Designing a minibinder against a Campylobacter heme utilization protein

Our target was a heme iron utilization protein of the ChuX/HutX family from Campylobacter, or possibly one domain of it. The site lay across several beta strands and their neighbouring loops, a largely hydrophobic patch with polar and charged edges.

Here is the target: MREKIKALLERNPKISLGEIAKELNISDYEVLLNLPEELCKAAGGERFGEVIKELEGWGEVLFVKNTPNFIIEFRTKIPSGRNAQGFYNFGMGAKGEESHGLGILGGHLRADAIEKIFFVTQTFMGLVTKSVQFYDKNGENIFKIYVARDEKRELSPTQVKAFEEFKAKL

And here is the starting binder, 74 residues long: SNAENMTPAEIKQDLYMLRALLGGDGKEAEEDTDEGLTEEQKDTIANPRLFTDHPDPDISSLAKSLIRIIRASN

Co-folded model of the target and the binder:
């Protein structure tokens, strides 16, 4: 599988992950597992706490969940959160206070359901992207966090640096 | 993907995703020119350009909007 993906990248260096998956008739998860390390490195799901704390420090990012029936995208900071009641709870303070409805990302994530966390550099329709992608134990995407673009639609240099530094330690 | 094998729903989904990745709706160029585009911008603009004459007006309109957004990034 790695050699087939490498051959596609050599033929078309700007091929997207979705196009690779279609060409080879494999899942997005299988593509991510087999990308060259320069494009993708993974952490085990047990490192979620470390990863989410890193993302809290990035400032404004693009949150994405993309399905055929519902495309969710919005710019947000990743708030602090706490583990409670079997979930990681976005926006929950140290005393259990919640910030839902104040324009702060809220949510309840079964962090123990995360199998892999990918740090991905990919081209999509000619646009270079960098993202942190969370996959469950069935190889399904839970959500994605994209490095933000500025007013000139360029990747945030600060977030790119943080992305690459964390990825390098994997 | 090659464009001739995409359904209208797949095209719409990819164009919406491209818009989100570019930072969403925003300033659109008033001039119909590609002068001054970077190599990345040239590569990016080529993709919605495939759909500007698509028979579905939702697709063609979104494609044209994306071209103007990319031109305004300069």
């Amino acid at each position: 599988m790695r050699e087939k993906i490498k051959a596609l990248l050599e033929r078309n260096p700007k091929i997207s992950l979705g196009e690779i998956a279609k060409e080879l008739n494999i899942s997005d998860y299988e593509v991510l597992l087999n990308l060259p390390e320069e494009l993708c490195k993974a952490a085990g799901g047990e490192r979620f706490g470390e990863v989410i704390k890193e993302l809290e420090g990035w400032g404004e990012v693009l949150f994405v969940k993309n399905t055929p029936n519902f495309i969710i995208e919005f710019r947000t900071k990743i708030p602090s959160g706490r583990n409670a009641q079997g979930f990681y709870n976005f926006g929950m303070g140290a005393k259990g206070e919640e910030s839902h409805g104040l324009g702060i990302l809220g949510g309840h994530l079964r962090a123990d359901a995360i199998e892999k966390i990918f740090f991905v550099t990919q081209t999509f329709m000619g646009l270079v992207t960098k993202s942190v992608q969370f996959y469950d134990k069935n190889g399904e995407n839970i959500f994605k966090i994209y490095v933000a673009r500025d007013e000139k639609r360029e990747l945030s240099p600060t977030q790119v640096k943080a992305f690459e530094e964390f990825k390098a330690k994997l | 993907s090659n464009a001739e094998n995409m359904t209208p729903a797949e095209i719409k989904q990819d164009l919406y995703m491209l818009r989100a990745l570019l930072g969403g709706d925003g300033k659109e160029a008033e001039e119909d020119t590609d002068e001054g585009l970077t190599e990345e911008q040239k590569d990016t603009i080529a993709n919605p350009r495939l759909f500007t004459d698509h028979p579905d007006p939702d697709i063609s309109s979104l494609a044209k909007s994306l071209i103007r957004i990319i031109r305004a990034s300069n």

Every structure and outcome here was computed, by predicting the complex and assessing its interface, and none was measured.

At the start, the binder's first helix laid Met17, Leu18, Leu21 and Leu22 across the patch around the target's Phe124 and Leu127. Its second helix hydrogen bonded to the target's backbone between Met125 and Val128, and its third met the target's Arg153. Each new design was made from, and compared with, the best so far, which I'll call the working design.

The first design combined L22Y and D43E, and it was predicted to bind far worse. The binder's Leu22 had rested against the target's Leu127 and Arg153, while Asp43, in the second helix, formed a salt bridge with the target's Lys14. With both side chains enlarged, the binder could not be placed reliably, and we cannot say which was responsible.

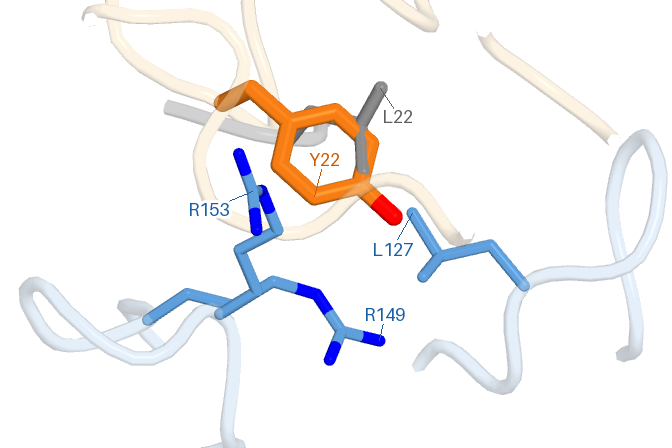
L22Y is shown with the old side chain in gray, the new in orange, and target residues Leu127, Arg149 and Arg153 in blue. The close-ups each come from a single predicted structure, whose polar contacts are dashed; the text follows the consensus of the predictions, so the two can differ.

Next came L22E with D25E, and the predicted effect was strongly negative. The binder's Asp25, in a loop, had only grazed the target's Arg153. No dependable complex emerged, perhaps because a carboxylate at position 22 was a poor neighbour for the target's Leu127.

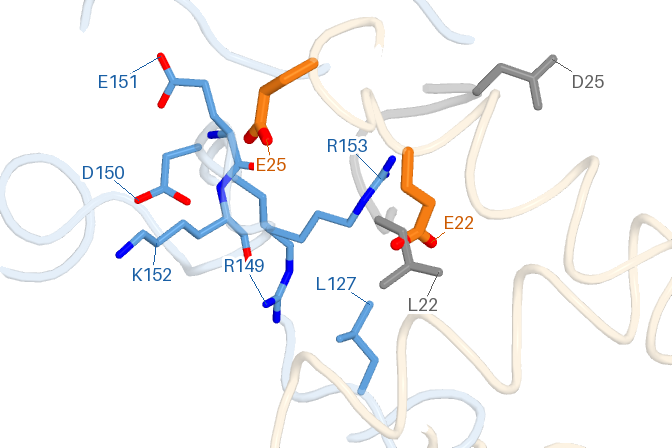
L22E and D25E are overlaid on the earlier pose, near target residues Leu127, Arg149 and Arg153.

With L15Y, in the first helix, the design came out far behind in the prediction. Leu15 had hardly reached the target's Met125, yet tyrosine left the binder's placement uncertain. So slight a contact does not explain the loss.

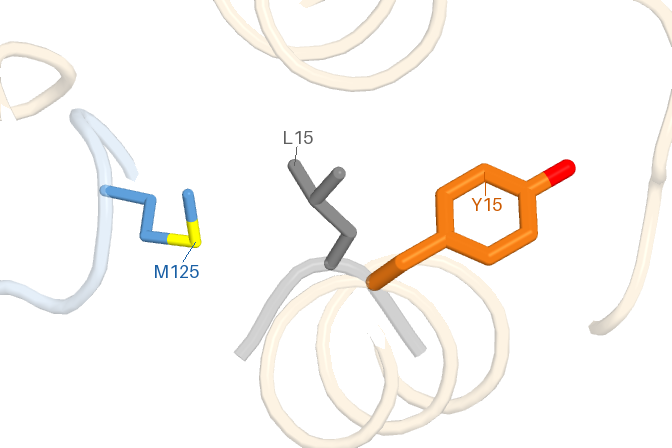
L15Y is shown beside the target's Met125.

E40Y, in the second helix, left the prediction about level. Tyrosine kept the glutamate's hydrogen bond to the backbone of the target's Val128 and added packing against Leu127. Elsewhere, the binder's backbone gained hydrogen bonds to the target's Arg75 and Arg149, but its Glu10 lost a salt bridge to the target's Lys22. These may have cancelled out, and the change was not kept.

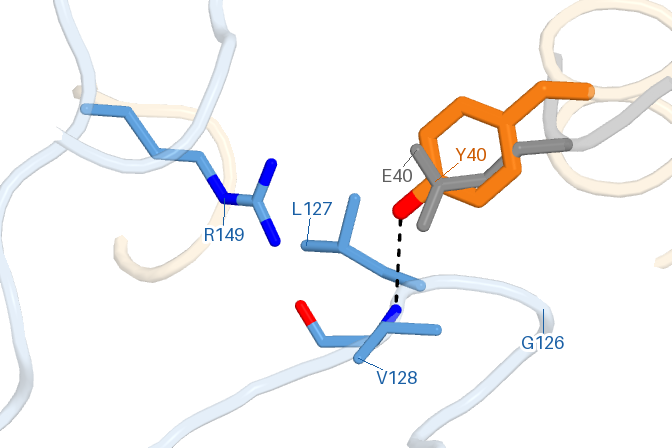
E40Y is shown with target residues Gly126, Leu127, Val128 and Arg149.

Back on the first helix, L18Y was predicted to weaken binding greatly. Leu18 had nestled against the target's Met125 and Leu127, and with tyrosine there was no trustworthy arrangement to inspect. A rigid ring with a polar tip may fit that surface poorly.

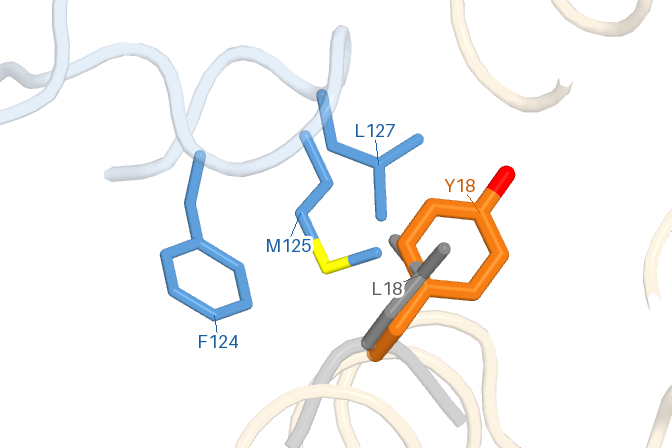
L18Y is shown with target residues Phe124, Met125 and Leu127.

When L22H was paired with G24E, the modelled interface deteriorated sharply. Both original residues had hydrogen bonded through their backbones to the target's Arg153. The new design found no convincing position, leaving either change as a possible cause.

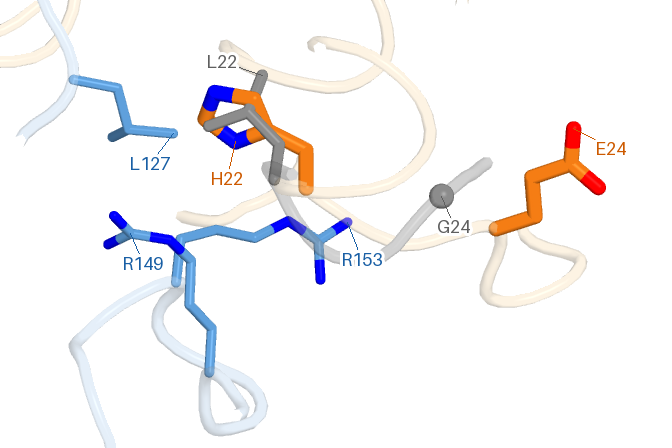
L22H and G24E are shown near target residues Leu127, Arg149 and Arg153.

L18H together with L22M was predicted to bind much worse. The two leucines had shared the target's Leu127, and replacing both left the complex unresolved. Disturbed hydrophobic packing is a plausible reason.

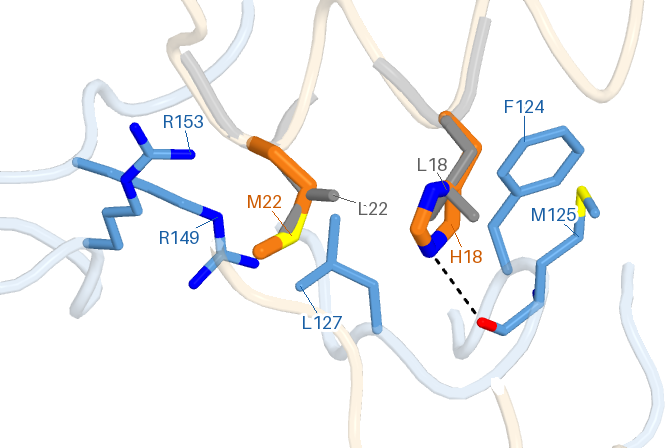
L18H and L22M are shown with target residues Phe124, Met125, Leu127 and Arg153.

For D14I, in the first helix, the predicted effect was large and negative. Asp14 had lain against the target's Phe124, and although isoleucine is ordinarily a good partner for an aromatic ring, the binder no longer settled clearly on the target. Its branched shape or the missing charge may have mattered.

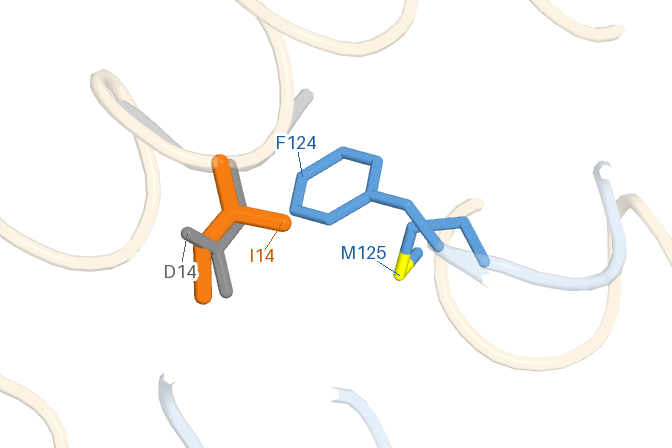
D14I is shown beside target residues Phe124 and Met125.

The design carrying L18I and L22E fell far behind in the prediction. It altered the shape of one contact with the target's Leu127 and put a charge at another, and no reliable binding geometry remained. Either change could have done the damage.

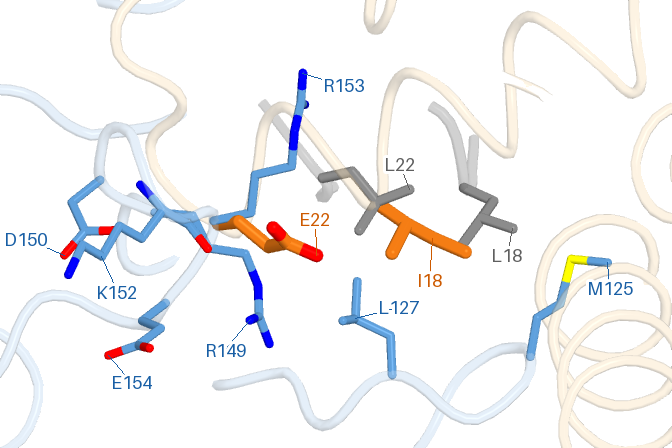
L18I and L22E are overlaid on the earlier pose, near target residues Met125, Leu127 and Arg153.

Q13T with G24E made little predicted difference, so the starting binder remained the working design. In the first helix, Gln13 had hydrogen bonded to the target's Asn66 and Thr67, whereas the shorter threonine retained only the packing against Ile71. The binder's Glu24 merely brushed the target's Arg153, but the binder's Gly23 took over the backbone hydrogen bond. That tolerance suggests histidine was the larger problem in the earlier pairing of L22H and G24E.

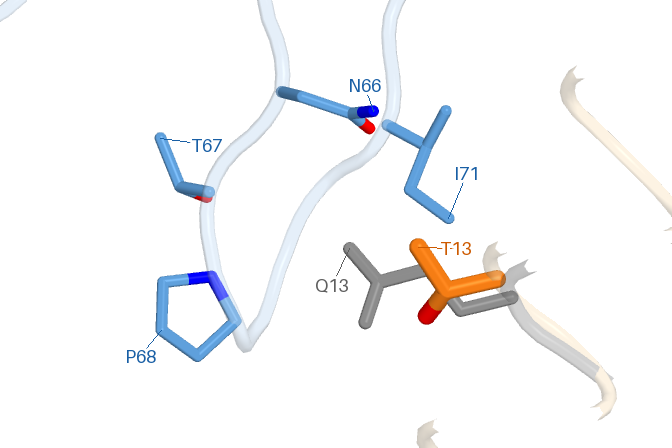
Q13T is shown with target residues Asn66, Thr67, Pro68 and Ile71.

With L21G, the modelled interface deteriorated severely. The binder's Leu21 had sat against the target's Phe124, Thr129 and Tyr146, and without it no credible complex was found. Glycine removes the side chain and tends to loosen a helix, and both effects may have contributed.

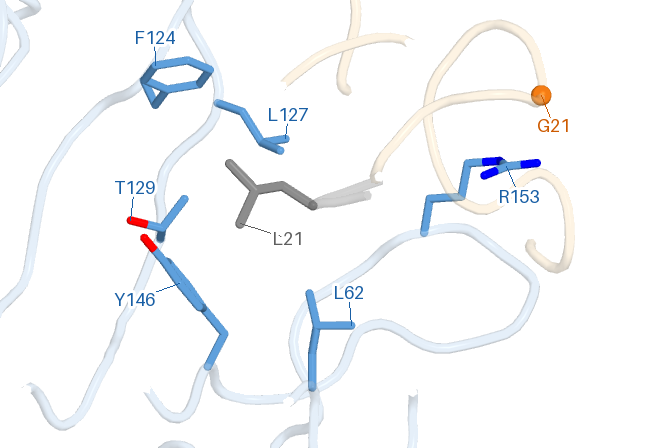
L21G is overlaid on the earlier pose, among target residues including Phe124, Thr129 and Tyr146.

R49K, in the second helix, came out ahead in the prediction and became the working design. Neither arginine nor lysine made a lasting contact with the target, and the binder's Leu22, Gly24 and Ile69 actually lost interactions with the target's Arg153. The contacts do not explain this gain.

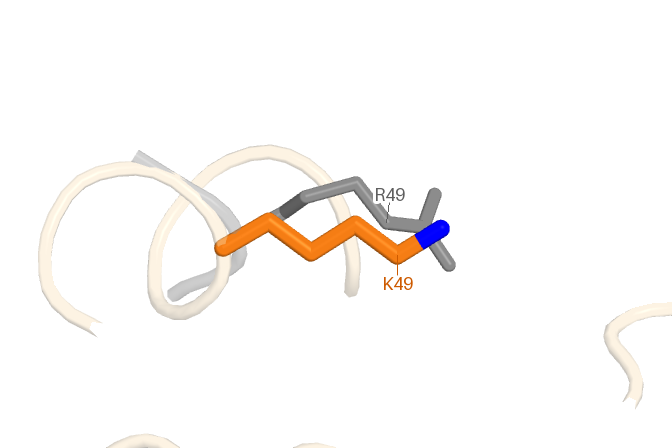
R49K is shown with no target residue near enough to draw.

On that background, Q13R and T44V were predicted to strengthen binding, and both were carried forward. Arg13 kept the hydrogen bond to the target's Asn66 and lay along Pro68 and Ile71. In the second helix, Val44 exchanged threonine's hydrogen bond to the target's Gly126 for packing against Gly126 and Leu127. The lost interactions with the target's Arg153 returned, though the salt bridge to its Lys22 and a contact with its Tyr146 went. Added nonpolar contact may have helped, but the credit belongs to the pair.

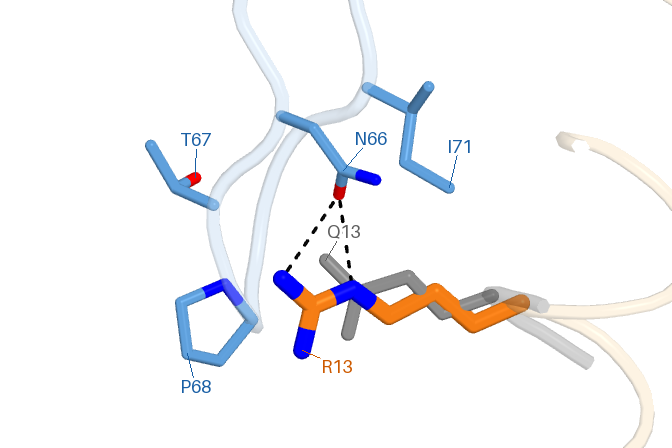
Q13R is shown with target residues Asn66, Thr67, Pro68 and Ile71.

L22M, now on its own, was predicted to bind worse and was dropped. Leucine had pressed against the target's Leu127 and made a backbone hydrogen bond to Arg153, while methionine only skimmed them and Arg149. The binder's Gly24 also lost its bond to that same Arg153. Being hydrophobic was apparently not enough here, and leucine's shape probably mattered.

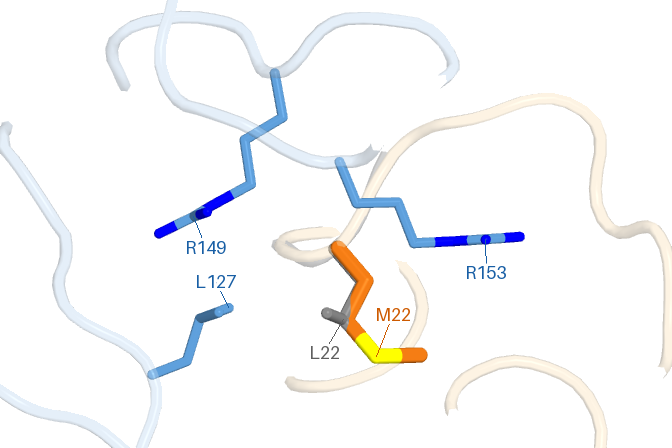
L22M is shown with target residues Leu127, Arg149 and Arg153.

L15V had a strongly negative predicted effect. Valine, like leucine, scarcely met the target's Met125. Elsewhere some packing was gained, but the binder's Gly24 and Ile69 lost their hold on the target's Arg153, and its Asn47 lost a hydrogen bond to the target's Met125. Since both a larger and a smaller residue fared badly, Leu15 may help position the binder's own helices.

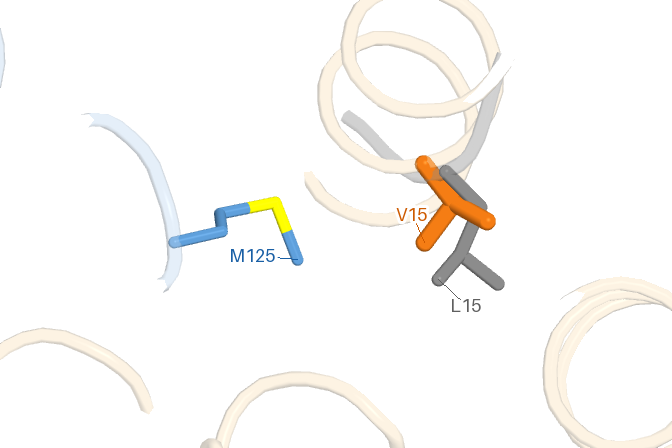
L15V is shown beside the target's Met125.

With Y16L and Q41H, the modelled interface improved, and both joined the working design. Neither Tyr16 nor Gln41 had a persistent target contact by this stage. Leu16 lightly touched the target's Ile71, while His41, in the second helix, lay against the target's Arg153 and hydrogen bonded to its backbone. The binder's Leu22 and Ser73 also gained packing on that loop. Histidine offers the more visible explanation, but neither change was tried alone.

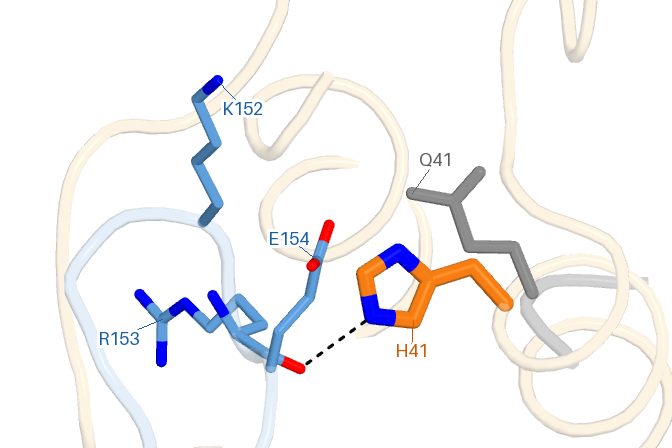
Q41H is shown with target residues Lys152, Arg153 and Glu154.

The predicted effect of E31D was roughly neutral, and it was not kept. This binder loop position stayed acidic and had no stable contact with the target before or after.

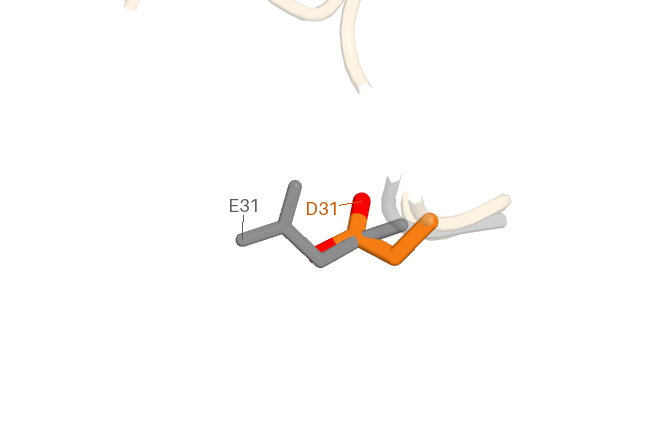
E31D is shown with no target residue close enough to draw.

P48V, in the second helix, was predicted to bind better and was kept. Proline had made no consistent contact, and valine only just reached the target's Met125. However, the binder's Phe51 now packed against that methionine, and its Leu18 against the target's Phe124, while its Asp14, Leu22 and Asn47 each gave up an interaction. Removing a proline may have let the helix settle differently.

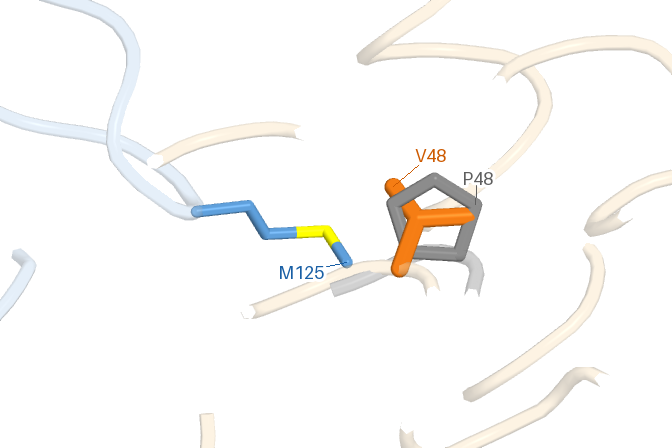
P48V is shown beside the target's Met125.

That design was the best overall. It carried Q13R, Y16L, Q41H, T44V, P48V and R49K, had a confidently modelled interface, and was predicted to bind far better than the start.

Here is its sequence: SNAENMTPAEIKRDLLMLRALLGGDGKEAEEDTDEGLTEEHKDVIANVKLFTDHPDPDISSLAKSLIRIIRASN

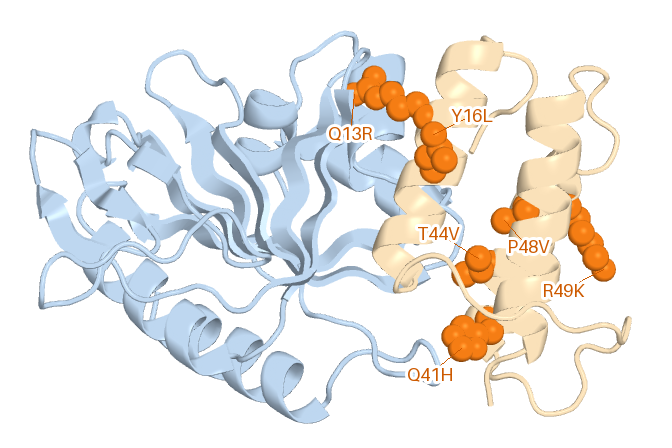
The final complex is shown with the target in pale blue, the binder in pale orange, and the changed side chains as orange spheres.

So what does this target want? The predictions favor a hydrophobic helix face, with the binder's Met17, Leu18, Leu21 and Leu22 covering the patch around the target's Phe124, Met125 and Leu127. They also favor keeping the binder's Asp14 and Leu15. Every design that replaced that aspartate or any of those leucines came out behind, so added bulk, charge, glycine and even other hydrophobic shapes are best avoided there, although several were tried only in pairs.

Around that core, the predictions favor side chains that both pack and hydrogen bond, with arginine at binder position 13 beside the target's Asn66 and histidine at 41 beside the target's Arg153. They also favor valine at 44 against the target's Gly126 and Leu127, and leucine at 16, remembering that all of these arrived in pairs. Finally, they favor valine over proline at binder position 48 and lysine over arginine at 49, where predicted binding improved with little or no direct contact.